Researcher: How does a binder grip a helix whose greasy side chains lie among charged ones? That is the problem at this site on ribosome-binding factor A from the Parcubacteria group.

The target sequence is: MAHRIEQINELIRHELTTLLLSEVEFPRDCLATVTFVTVSSDLRHAKVGISVLPLNRSGSVLATLRRNAGRLQFLLNKKLTVKPLPRLSFVIDDTEAKAAKVEAVINQAIEEIEPPTDQ

The starting minibinder is: SEIRPKIIRLFDFLYKALGAEGWRQLYATLVRLADLEGDGDYPAKRERYIREFAEAVSSPAIQEYMRRELGGLSEREIMLEMVRFVKEALAQ

Modeller: It has to cover the nonpolar surface while accommodating the charges. At the start, binder helices 1, 2 and 5 meet the target helix bearing Val102, Ile106 and Ile110. All structures and binding outcomes here are computed, not measured.

Researcher: Up, down, or flat: predicted binding after Phe11→Ile, in helix 1?

Modeller: Down. The binder's Phe11 rests against target Ile106, and with isoleucine there is no reliable placement of the binder. The shorter side chain may fail to fill that space. The start remains our baseline.

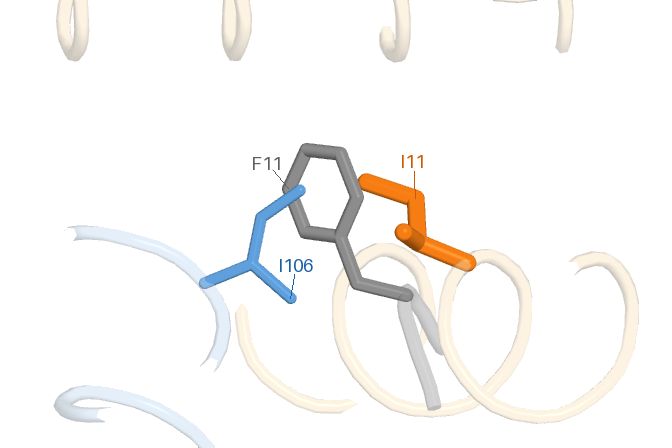
Phe11→Ile near target Ile106, with the old side chain gray, the new one orange and the target's residues blue. Each close-up shows one of several predicted models, with close polar atoms joined by dashes; the description keeps to bonds found in a majority of the models.

Researcher: Hypothetically, would Tyr27→Ile, in helix 2, make binding worse or better?

Modeller: Better, by prediction. Tyrosine lies against target Glu103 and Ile106, whereas isoleucine meets Ala99, Val102 and Glu103, and the binder's Trp23 picks up Ile106. A compact aliphatic group seems to suit this patch. This becomes the baseline.

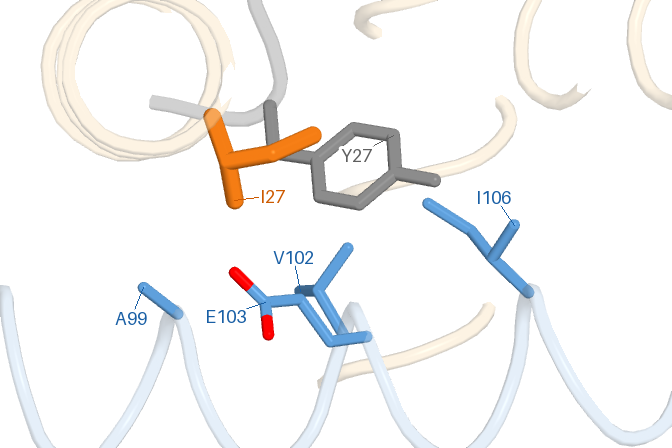
Tyr27→Ile with target Ala99, Val102, Glu103 and Ile106.

Researcher: Does Arg24→Ala with Ala44→Ser do anything to binding at all?

Modeller: Not really, the pair is predicted to be neutral. The arginine only grazes target Glu96 and its replacement has no lasting contact, so little is lost. Binder position 44, in helix 3, has no steady partner either way. Neither mutation is kept.

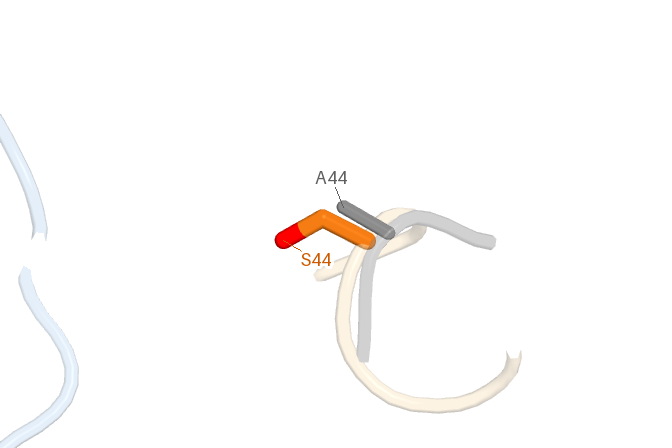
Ala44→Ser, with the old binder overlaid on the new pose and no target residue near enough to draw.

Researcher: Is binding up, down, or flat after Trp23→Tyr, in helix 2?

Modeller: Flat, as modelled. Tryptophan touches target Glu103 and Ile106 and hydrogen-bonds to the glutamate; tyrosine keeps only the packing against Glu103. The indole's extra contacts appear dispensable. The baseline stands.

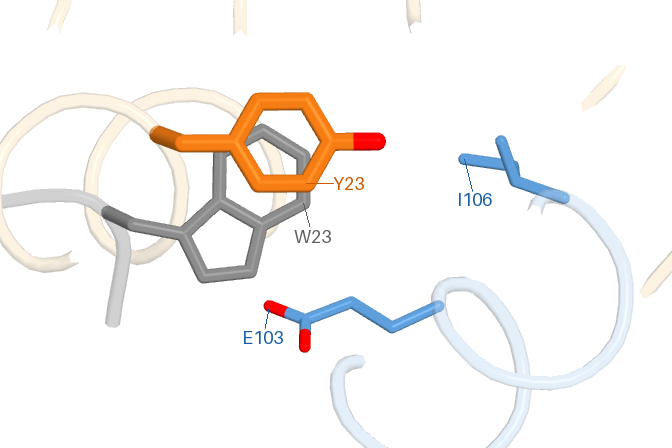
Trp23→Tyr with target Glu103 and Ile106.

Researcher: Would Arg48→Trp, in helix 3, make this a worse binder or a better one?

Modeller: Neither, in the prediction. Arginine has no stable contact, and tryptophan merely brushes target Glu6, probably burying too little of its ring to matter. Arginine stays.

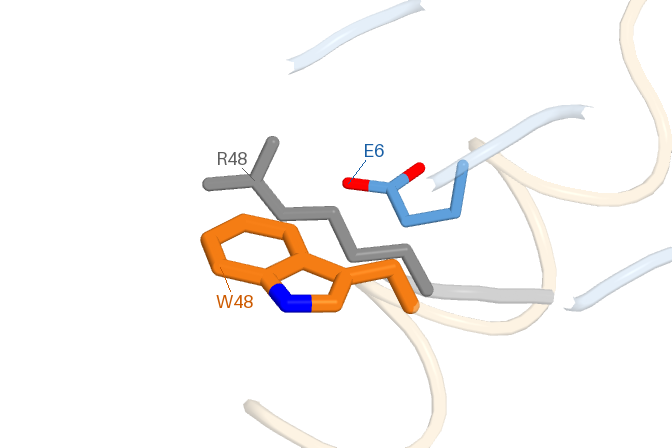
Arg48→Trp with target Glu6.

Researcher: Do Arg32→Ser and Val86→Leu together affect binding at all?

Modeller: Yes, they are predicted to weaken it. In helix 2, Arg32 forms a salt bridge with target Asp93 and both packs against and hydrogen-bonds to Thr95; the short serine does none of this. In helix 5, leucine meets target Val102 as valine does. Binder Ile27 also loses target Val102, and binder Val31 loses Thr95 and Ala99. The missing arginine is a plausible cause, but the leucine could contribute. Both mutations are dropped.

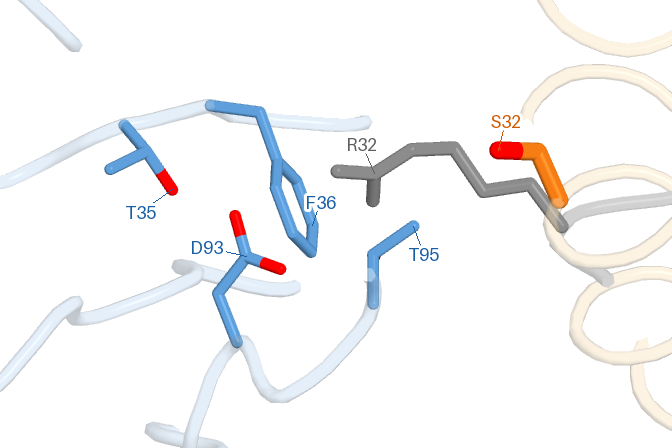
Arg32→Ser with target Thr35, Phe36, Asp93 and Thr95.

Researcher: Up, down, or flat after Asp35→Gln, in helix 2?

Modeller: Predicted binding is flat. A salt bridge to target Lys98 becomes a hydrogen bond, and a nearby like charge, target Asp94, no longer faces an acid. Weaker attraction and relieved repulsion may cancel. Aspartate stays.

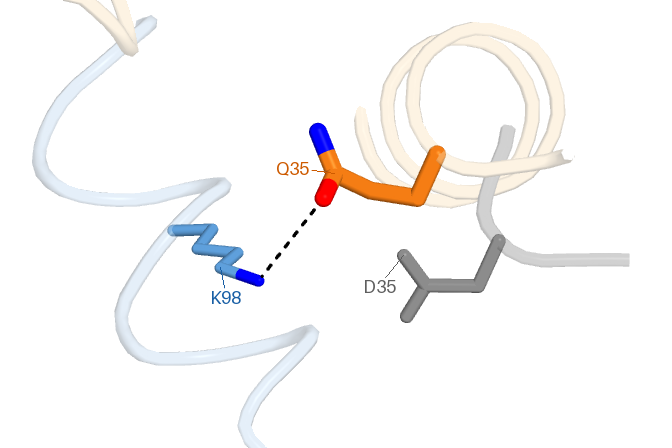
Asp35→Gln with target Lys98.

Researcher: Hypothetically, is binding worse or better with Ala89→Val, in helix 5?

Modeller: Neither, as computed. Both residues touch target Val102 and Val105, but with valine, binder Phe85 loses Val105 and binder Leu90 loses a backbone hydrogen bond to target Lys101. The added bulk seems to bring no net benefit, and alanine stays.

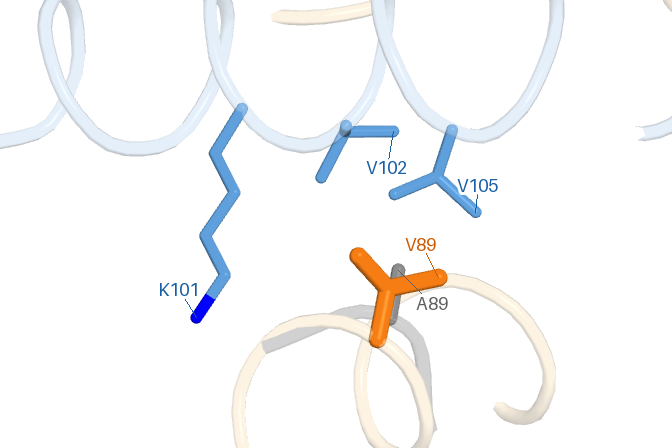
Ala89→Val with target Lys101, Val102 and Val105.

Researcher: Does Ala44→Gly do anything to binding?

Modeller: Not really, it is modelled as neutral. Neither residue holds a target contact. A salt bridge appears between binder Arg51 and target Glu6, without evident benefit. The baseline is unchanged.

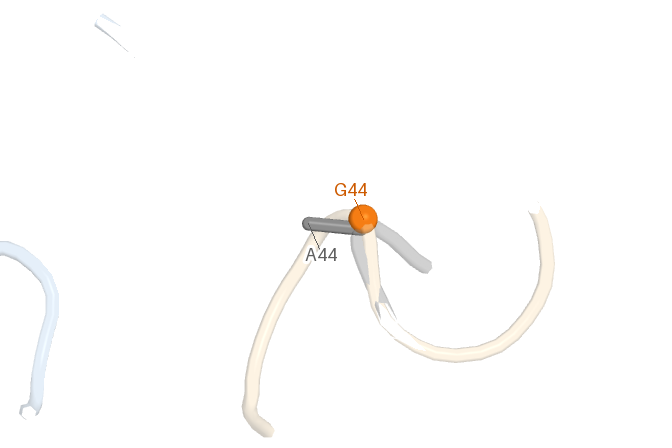
Ala44→Gly, with the old binder overlaid on the new pose and no target residue within drawing range.

Researcher: Up, down, or flat: binding after Ile27→Val?

Modeller: Flat, by prediction. Valine keeps the contacts with target Ala99, Val102 and Glu103, suggesting that either small branched side chain serves. Isoleucine carries on.

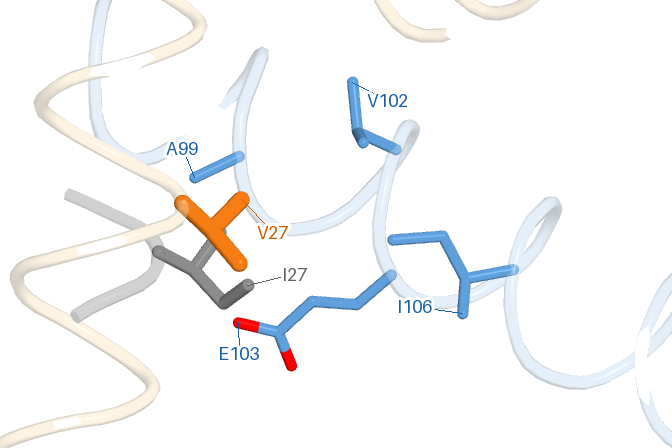
Ile27→Val with target Ala99, Val102, Glu103 and Ile106.

Researcher: Would Lys45→Ala, in helix 3, make binding worse or better?

Modeller: Better, in the prediction. Lysine only skims Phe36 and Thr38 on a target strand, while alanine settles against Thr38. Elsewhere, binder Gln92 gains target Val105 and binder Val31 loses target Ala99. Replacing a long, charged chain with a methyl may let the helix sit more snugly on the strand. This is the new baseline.

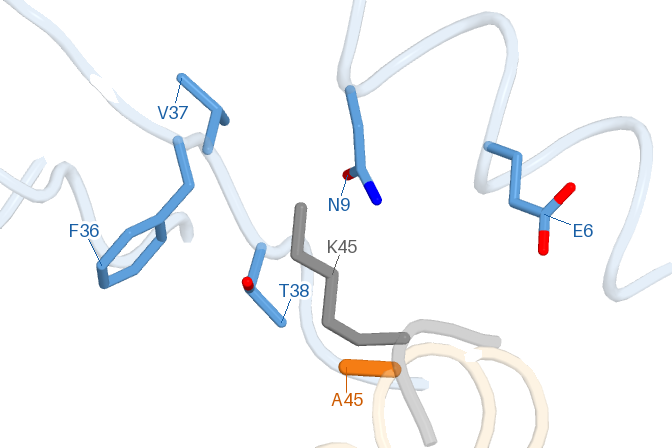
Lys45→Ala with target Glu6, Asn9, Phe36, Val37 and Thr38.

Researcher: Does Ile8→Tyr combined with Trp23→Tyr change binding at all?

Modeller: Yes, it strengthens predicted binding. In helix 1, Tyr8 covers target Ala109, Ile110 and Ile113, just as isoleucine does. Binder Tyr23 keeps target Glu103 but loses Ile106, binder Phe85 loses Val105 and Ile106, and binder Gln92 loses Val105. These contacts don't explain the gain. Trp23→Tyr alone is neutral on an earlier baseline, which hints at the broader ring at position 8, but that mutation never appears alone. Both join the baseline.

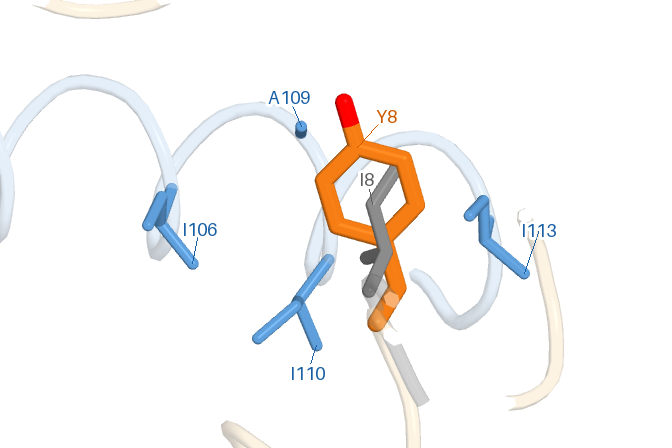
Ile8→Tyr with target Ile106, Ala109, Ile110 and Ile113.

Researcher: Is binding up, down, or flat with Ala28→Glu, in helix 2?

Modeller: Flat, as computed. Alanine scarcely reaches target Thr95, Glu96 and Ala99. Glutamate leans on Thr95 but brings its negative charge near Glu96, so repulsion may offset the packing. Alanine stays.

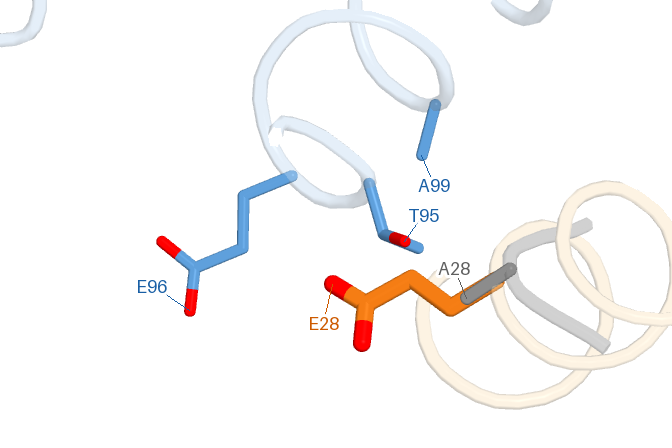
Ala28→Glu with target Thr95, Glu96 and Ala99.

Researcher: Hypothetically, would Ile27→Trp make the design worse at binding or better?

Modeller: Worse, by prediction. In this baseline isoleucine sits on target Ala99 and Val102; tryptophan leaves Ala99 and spreads over Val102, Glu103 and Ile106. New contacts elsewhere, including a salt bridge from binder Arg24 to target Glu96, don't compensate. Like tyrosine, it may be too bulky to nestle beside Ala99. Isoleucine is retained.

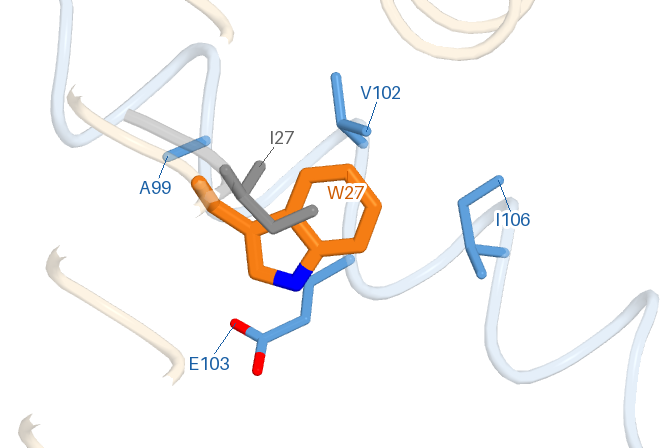
Ile27→Trp with target Ala99, Val102, Glu103 and Ile106.

Researcher: Does Arg24→His, in helix 2, do anything to binding?

Modeller: Not really, it is expected to be neutral. Arginine now forms a salt bridge with target Glu103. Histidine instead hydrogen-bonds to Glu96 and Glu103 and lies against Ala99 and Glu103, apparently an even trade. The baseline holds.

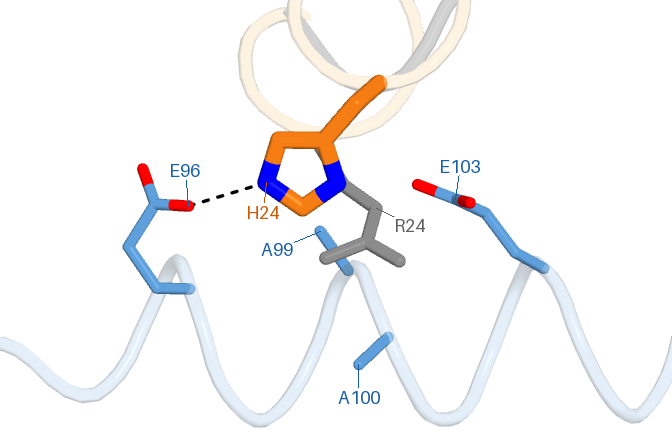
Arg24→His with target Glu96, Ala99, Ala100 and Glu103.

Researcher: Up, down, or flat: binding after Asp12→Pro plus Ile27→Glu?

Modeller: Down, as modelled. Binder Glu27 keeps target Ala99 but loses Val102 and puts a like charge beside Glu103, which binder Tyr23 no longer touches. Proline preserves the aspartate's contact with target Ile110, yet could distort helix 1 because it lacks a backbone hydrogen-bond donor. Either could be responsible, and neither is kept.

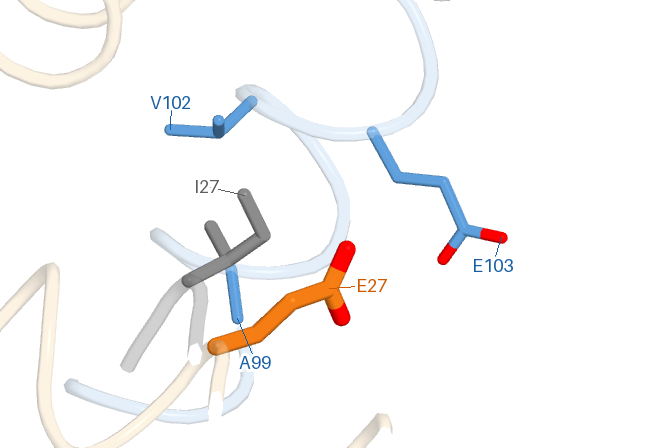
Ile27→Glu with target Ala99, Val102 and Glu103.

Researcher: Which design is best overall?

Modeller: The one carrying Ile8→Tyr, Trp23→Tyr, Tyr27→Ile and Lys45→Ala. Its predicted binding is far better than the start's, and its interface is modelled with confidence.

Its sequence is: SEIRPKIYRLFDFLYKALGAEGYRQLIATLVRLADLEGDGDYPAARERYIREFAEAVSSPAIQEYMRRELGGLSEREIMLEMVRFVKEALAQ

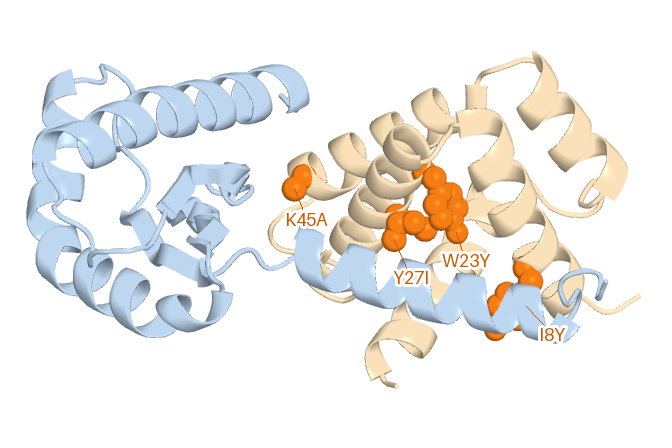
The final complex, with the target pale blue, the binder pale orange and side chains that differ from the start as orange spheres.

Researcher: So what does this target want from a binder?

Modeller: The predictions favor nonpolar cover along its helix, with size matched to position. That means a compact isoleucine or valine at binder position 27, facing target Ala99 and Val102, and phenylalanine over isoleucine at 11, facing Ile106. Tyrosine at 8, over target Ala109, Ile110 and Ile113, is favored together with tyrosine at 23. Binder Val86, Ala89 and Leu90 complete the cover around target Val102, and alanine is preferred to lysine at 45, against the target's strand.

At the polar edge, the best design pairs binder Arg32 with target Asp93, and binder Asp35 with target Lys98, though glutamine serves at 35 too. The substitutions at binder positions 24, 28, 44 and 48 make little predicted difference. The predictions argue against large rings at 27 and, less certainly because the mutations come in pairs, against an acid there, proline at 12, serine at 32 or leucine at 86.